Side-chain changes in a minibinder for a TIGR04540 family protein

The target is a TIGR04540 family protein from Eubacteriales.

Target sequence: MNILKNPTTVKSLAAQIIKACDSYIGLKMPEKQLKELITYYASQHGEKLFSHNGLNPTIQNRIGKKRSELVNIMLLGFQTKLWG

Starting binder sequence: SRAIEREVRKYGRKVVRVLVAKGLTEEEAKAVTNRAMARVRGSARSARQVRSKLRDALSVLIGKKSLVDEIMRRVD

Folding the sequences together gives this model.
């Protein structure tokens, strides 16, 4: 499985998210690894991943509703840390 | 604009620092901050508005008023 950590375009970032999500859904990637990858993208590529209303619509359209929901779930973990 | 971006970067570094102090990893803190600043960049029309738009963005993302208030107090 070959997933780019530092894609340079929104299109390429979406492609990596598809690969990662599909690997997780197919039980070839553990949840911890997917969460770490999505957190890394949010940290290092936030300008590509996010828009003013949530996930970048271009990414949402490319990866689809199911994977977008999964990405949002992976990003919720730090909110629970802050509630303590 | 350059003025807005300068304020976003200034507040962003401070928010990251506060969130790390609250127990997030640096990566997690940057992720939260980037989500918030994407909203700020979409709503702030001047550098003056960045602080208030940051409060609004954090309120949406975090939801807990007392924590948002604490973050805003510490970034001032």
């Amino acid at each position: 499985m070959n997933i780019l950590k530092n894609p340079t375009t929104v299109k390429s970032l979406a492609a990596q998210i598809i690969k990662a999500c599909d690997s997780y859904i197919g039980l070839k990637m553990p949840e911890k690894q997917l969460k770490e990858l999505i957190t890394y993208y949010a940290s290092q590529h936030g300008e590509k991943l996010f828009s003013h209303n949530g996930l970048n619509p271009t990414i949402q359209n490319r990866i689809g509703k199911k994977r977008s929901e999964l990405v949002n779930i992976m990003l919720l973990g730090f909110q629970t840390k802050l509630w303590g | 604009s350059r003025a807005i971006e300068r304020e976003v970067r200034k507040y962003g570094r401070k928010v990251v620092r506060v969130l790390v102090a609250k127990g997030l990893t640096e990566e997690e803190a940057k992720a939260v901050t980037n989500r918030a600043m994407a909203r700020v960049r979409g709503s702030a029309r001047s550098a003056r508005q960045v602080r208030s738009k940051l409060r609004d963005a954090l309120s949406v993302l975090i939801g807990k008023k007392s924590l948002v208030d604490e973050i805003m107090r510490r970034v001032d």

Every structure and binding outcome described here is a computational prediction, not a measurement.

Step 1. Binder Val32, in helix 2, rests against target Phe78. Does changing Val32 to Leu strengthen the binder's predicted hold on the target?

Result: No, predicted binding gets much weaker. Leu32 only grazes target Leu82, and binder Leu24 also loses contact with Phe78. The longer side chain probably fits poorly here. The starting design remains the parent, the design on which the next change is made.

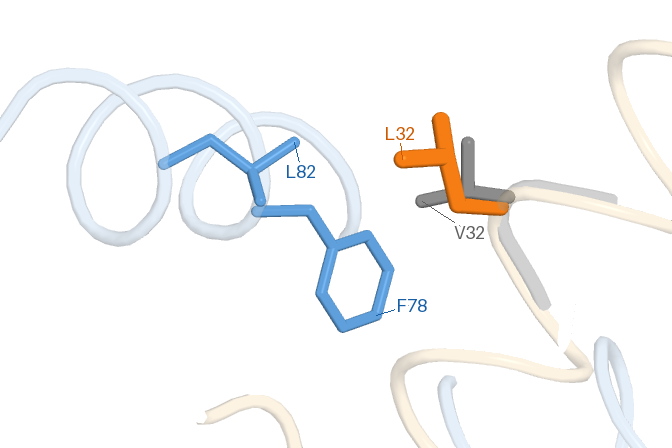
Val32 to Leu near target Phe78 and Leu82, with the old side chain gray, the new one orange and target residues blue. Here and below, any dashes link polar atoms that lie close in one sampled model; only those that persist from model to model count as bonds in the text.

Step 2. Binder Leu24, in a loop, touches target Phe78, Lys81 and Leu82, while Ala31 in helix 2 meets target Ala42. Is modelled binding worse or better with Leu24 to His plus Ala31 to Leu?

Result: Much worse, and the binder cannot be placed reliably. A more polar residue at 24 or crowding at 31 could be responsible, but their effects cannot be separated.

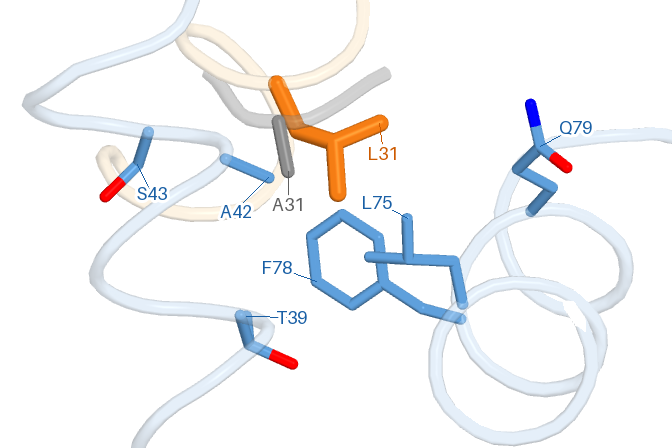
Ala31 to Leu, with target residues including Ala42, Ser43 and Phe78.

Step 3. Binder Glu28, in helix 2, forms a salt bridge with target Lys81. Is Glu28 to Asp predicted to strengthen or weaken binding?

Result: Predicted to weaken it greatly, with no trustworthy bound structure. Aspartate keeps the charge but is one carbon shorter, so reaching the lysine may be what matters.

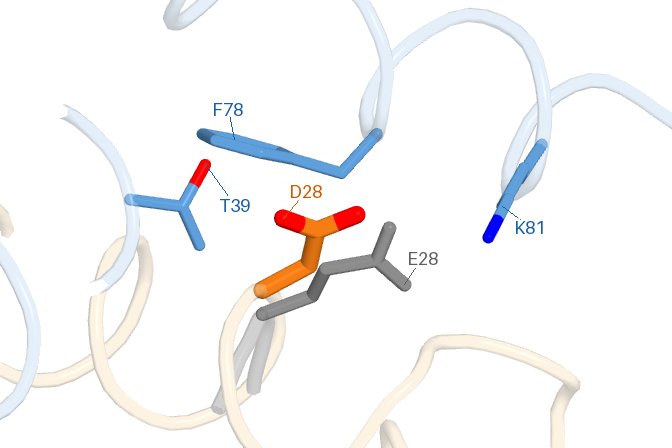
Glu28 to Asp, overlaid on the parent's pose, with target Thr39, Phe78 and Lys81.

Step 4. Binder Lys64, in a loop, lies against target Trp83 and hydrogen-bonds to its backbone. What is Lys64 to Leu likely to do to computed binding?

Result: Likely diminish it sharply. The arrangement of the complex becomes uncertain. Leucine has neither lysine's long reach nor its charged, hydrogen-bonding tip, and this site may need both.

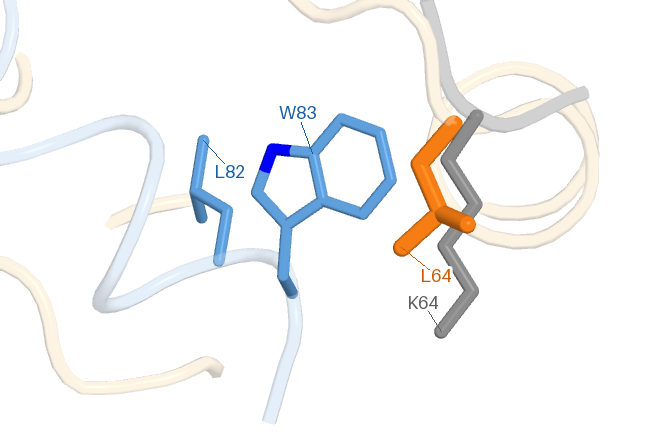
Lys64 to Leu, overlaid on the parent's pose, with target Leu82 and Trp83.

Step 5. Binder Val32 contacts target Phe78, and binder Lys64 contacts target Trp83. Is predicted binding enhanced by Val32 to Met together with Lys64 to Ile?

Result: No, it is greatly diminished, and no dependable pose emerges. Each change resembles an earlier one, adding bulk at 32 or removing the charge at 64, so either could contribute.

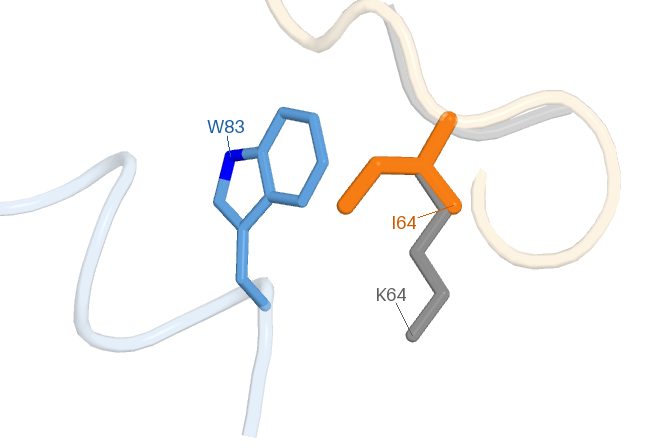
Lys64 to Ile, overlaid on the parent's pose, with target Trp83.

Step 6. Binder Leu67, in helix 4, sits against target Leu82. Might the Leu67 to Met variant be expected to bind more poorly?

Result: No; predicted binding is similar. Met67 keeps the Leu82 contact, suggesting that more than one hydrophobic side chain serves here. The change is not kept.

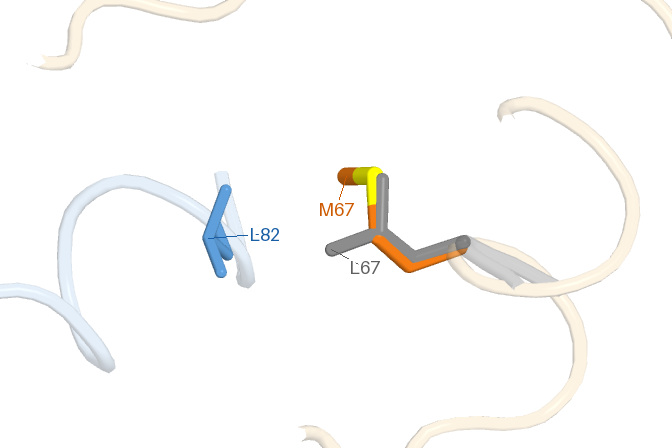
Leu67 to Met beside target Leu82.

Step 7. Binder Gly42, in helix 2, only brushes target His52. Does Gly42 to Thr strengthen the modelled hold on the target?

Result: No, modelled binding gets much weaker. Thr42 presses against His52 and binder Glu27 gains target Thr39, while binder Lys64 loses its hydrogen bond to Trp83. The branched side chain may shift how the binder sits.

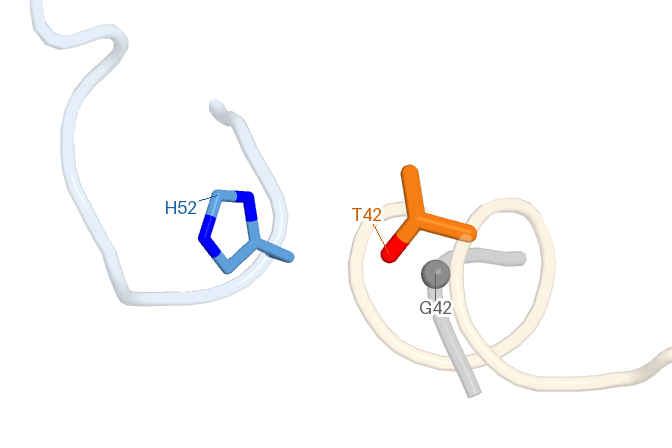
Gly42 to Thr beside target His52.

Step 8. Binder Ala31 touches target Ala42, and binder Lys64 hydrogen-bonds to target Trp83. Is predicted binding worse or better with Ala31 to Ser plus Lys64 to Val?

Result: Much worse, with the binder's placement unresolved. This fits the other hydrophobic replacements of Lys64, although a polar hydroxyl facing Ala42 could also be costly.

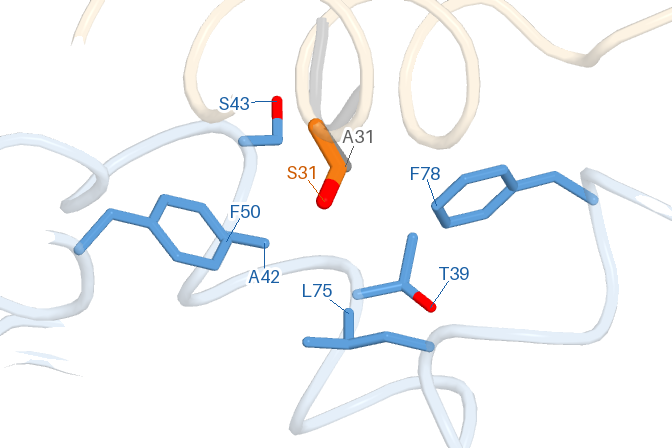
Ala31 to Ser, overlaid on the parent's pose, with target residues including Thr39, Ala42 and Ser43.

Step 9. Binder Gly42 lies just within reach of target His52. Is Gly42 to His predicted to strengthen or weaken binding?

Result: Predicted to weaken it, though less than threonine does. His42 meets His52, and binder Arg39 gains a hydrogen bond to that residue's backbone, but the bond from Lys64 to Trp83 disappears. Bulk at 42 may cost more than the added contacts return.

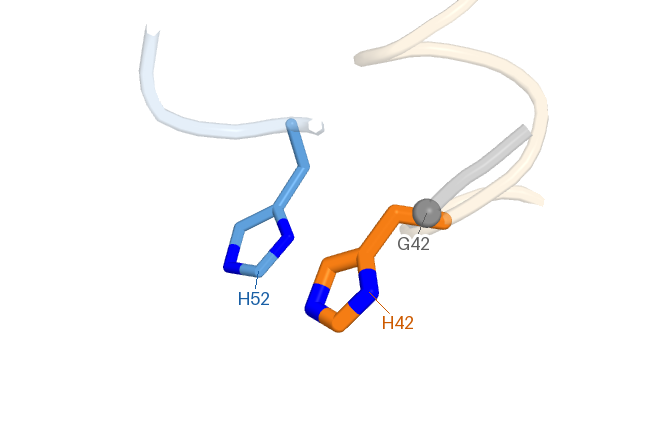
Gly42 to His beside target His52.

Step 10. Binder Arg35, in helix 2, lies against target Phe50 and Leu75, while Ile62 in helix 3 skims target Gln79 and Trp83. What are Arg35 to Leu and Ile62 to Leu together likely to do to computed binding?

Result: Likely nothing. Leu35 keeps Phe50 but not Leu75, and Leu62 makes only light contact. Binder Ala31 gains target Phe78 as binder Ala38 loses Phe50, so the effects may cancel. The parent is still the starting design.

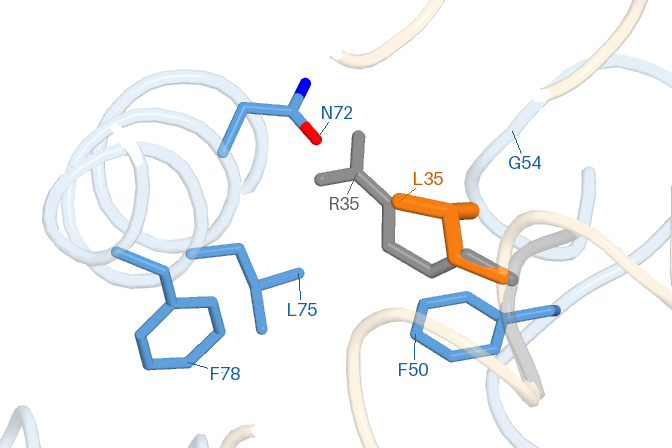
Arg35 to Leu, with target residues including Phe50 and Leu75.

Step 11. Binder Arg39, in helix 2, lightly touches the target stretch from Ser51 to Gly54. Is predicted binding enhanced by Arg39 to Met?

Result: Yes, enhanced, and this variant becomes the parent. Met39 merely grazes target His52, and binder Lys64 loses its hydrogen bond to Trp83, so the contacts do not explain the gain. Losing that bond is therefore unlikely to account on its own for the earlier setbacks.

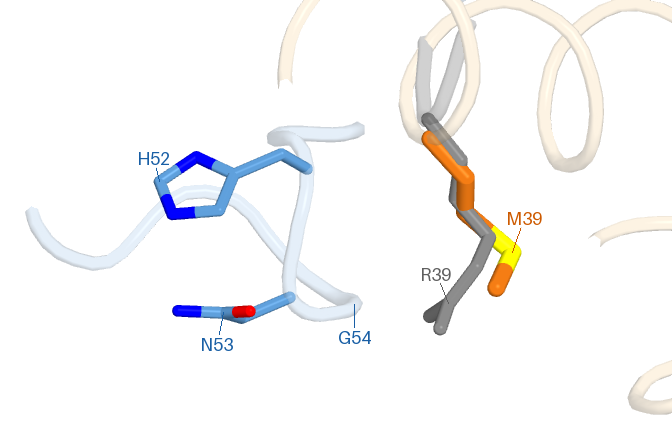
Arg39 to Met near target His52, Asn53 and Gly54.

Step 12. In this parent, binder Glu27 in helix 2 touches target Tyr40 and Ser43. Might the Glu27 to Asp variant be expected to bind more poorly?

Result: No; it is expected to bind better. Asp27 gives up Tyr40 but hydrogen-bonds to Ser43, and binder Glu28 gains target Thr39. The shorter side chain seems to place its carboxylate well for the serine. Asp27 joins Met39 in the parent.

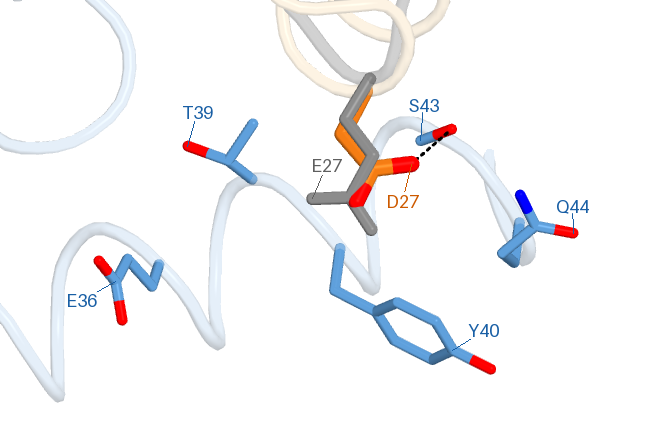
Glu27 to Asp, with target residues including Thr39, Tyr40 and Ser43.

Step 13. Binder Arg35 now rests on target Phe50 alone. Does Arg35 to Phe strengthen the predicted hold on the target?

Result: No, predicted binding stays roughly where it was, and the change is dropped. Phe35 reaches target Phe50, Gly54 and Leu75, and binder Ala31 and Ile62 gain target Thr39 and Phe78, respectively. Binder Leu19 loses target Leu82, however, which may offset these gains.

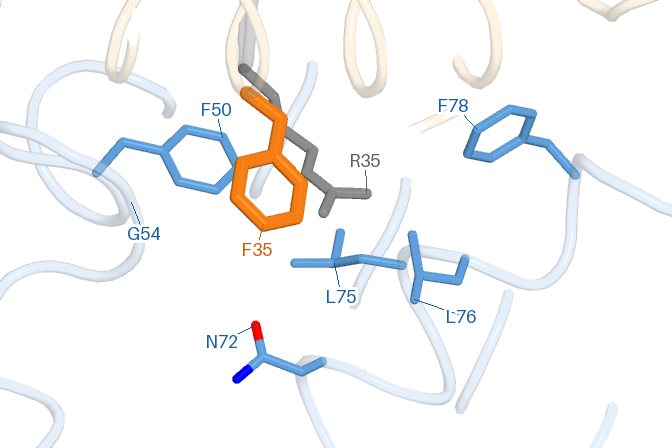
Arg35 to Phe, with target residues including Phe50, Gly54 and Leu75.

Step 14. Binder Arg35 contacts target Phe50, and binder Leu67 contacts target Leu82. Is modelled binding worse or better with Arg35 to Trp plus Leu67 to Val?

Result: Better, and both changes pass into the parent. Trp35 spans target Phe50, Leu75 and Leu76, while Val67 keeps Leu82. Binder Lys22 also reaches Leu82, and Lys64 regains its hydrogen bond to Trp83. The broad indole ring plausibly suits its hydrophobic patch, and the smaller valine may let the binder settle, but neither change is tested alone.

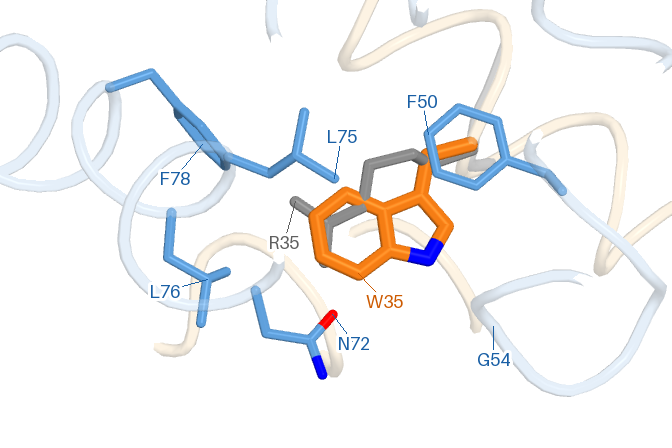
Arg35 to Trp, with target residues including Phe50, Leu75 and Leu76.

Step 15. Binder Gly42 still makes only glancing contact with target His52. Is Gly42 to Ser predicted to strengthen or weaken binding?

Result: Neither; predicted binding stays about the same, and glycine is retained. Ser42 meets His52, while binder Met39 gains a backbone hydrogen bond with His52 and contact with target Asn53. Serine may be small enough to fit where threonine and histidine are not, although the parent also differs from theirs.

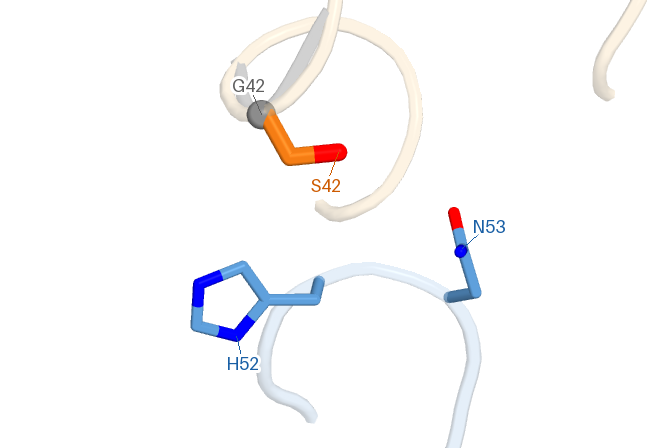
Gly42 to Ser near target His52 and Asn53.

Step 16. Binder Leu61, in helix 3, hydrogen-bonds through its backbone to target Gln79. What is Leu61 to Tyr likely to do to computed binding?

Result: Likely diminish it severely, so the parent stands. Tyr61 keeps that bond, leans on Gln79 and hydrogen-bonds to the backbone of target Leu75. Yet binder Trp35 loses Leu75, and binder Glu28 trades its packing against target Thr39 and Lys81 for Phe78. The large ring appears to displace more useful contacts.

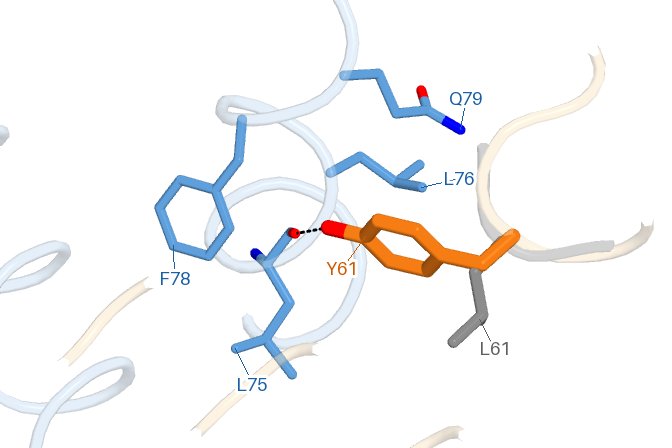
Leu61 to Tyr near target Leu75, Leu76, Phe78 and Gln79.

Step 17. Binder Leu24 nestles among target Phe78, Lys81 and Leu82, and binder Val67 also touches Leu82. Is predicted binding enhanced by Leu24 to Glu plus Val67 to Gly?

Result: No, it is greatly diminished, and neither change is kept. Glu24 retains only Leu82, and Gly67 just brushes target Trp83. Binder Lys22 loses Leu82, and Glu28 no longer lies against Thr39 or Lys81. Both changes strip hydrophobic cover from around Leu82, a likely cause, though their shares are unknown.

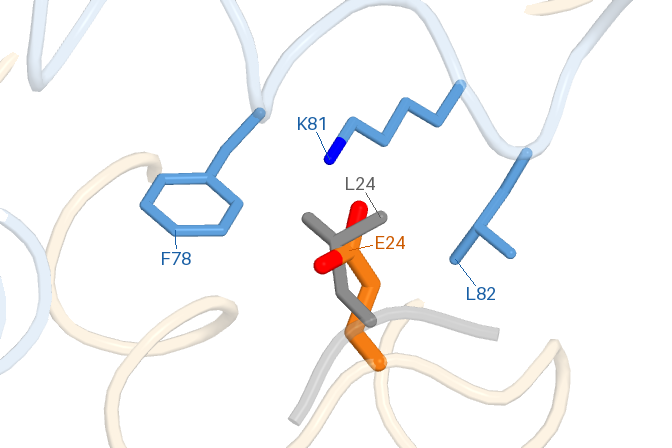
Leu24 to Glu near target Phe78, Lys81 and Leu82.

The best design overall comes from step 14 and carries Glu27 to Asp, Arg35 to Trp, Arg39 to Met and Leu67 to Val. It is predicted to bind far better than the starting design, with a confidently modelled interface.

Final binder sequence: SRAIEREVRKYGRKVVRVLVAKGLTEDEAKAVTNWAMAMVRGSARSARQVRSKLRDALSVLIGKKSVVDEIMRRVD

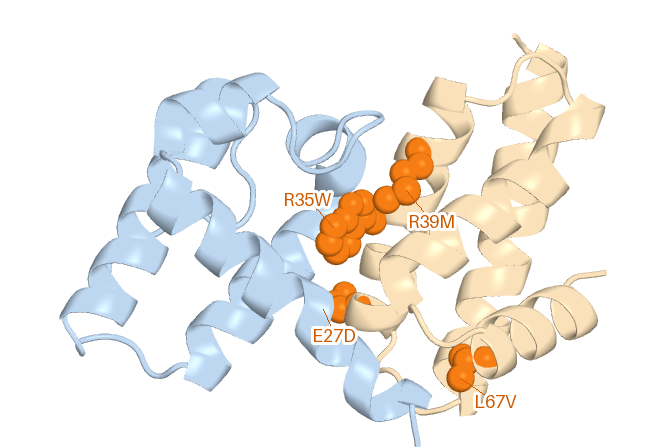
The whole final complex, with the target pale blue, the binder pale orange and the side chains that differ from the start as orange spheres.

The predictions favor a binder that covers the target's hydrophobic surface at Phe50, Leu75, Leu76, Phe78, Leu82 and Trp83 with side chains of fitting size. On the binder, that means leucine at 24 and compact valine at 32 against Phe78, and a hydrophobic residue at 67 joining Leu19 and Lys22 around Leu82. Tryptophan at 35 is favored in combination with valine at 67, whereas phenylalanine at 35 brings no gain. Methionine is preferred to arginine at 39, for reasons the contacts leave open.

Among the binder's polar residues, the predictions favor the appropriate reach: short aspartate at 27 for target Ser43, longer glutamate at 28 for target Lys81, and lysine at 64 along target Trp83. Binder Asn34, never varied, hydrogen-bonds to the target backbone at Ala42 and Ser43. Alanine is the safest choice at 31, though it is only replaced in paired changes.

The predictions argue against extra bulk at binder positions 32 and 61, threonine or histidine at 42, a shorter acid at 28, hydrophobic replacements for Lys64, and loss of nonpolar cover around target Leu82. Added contacts alone do not ensure better predicted binding, since a new side chain can gain partners while others lose theirs.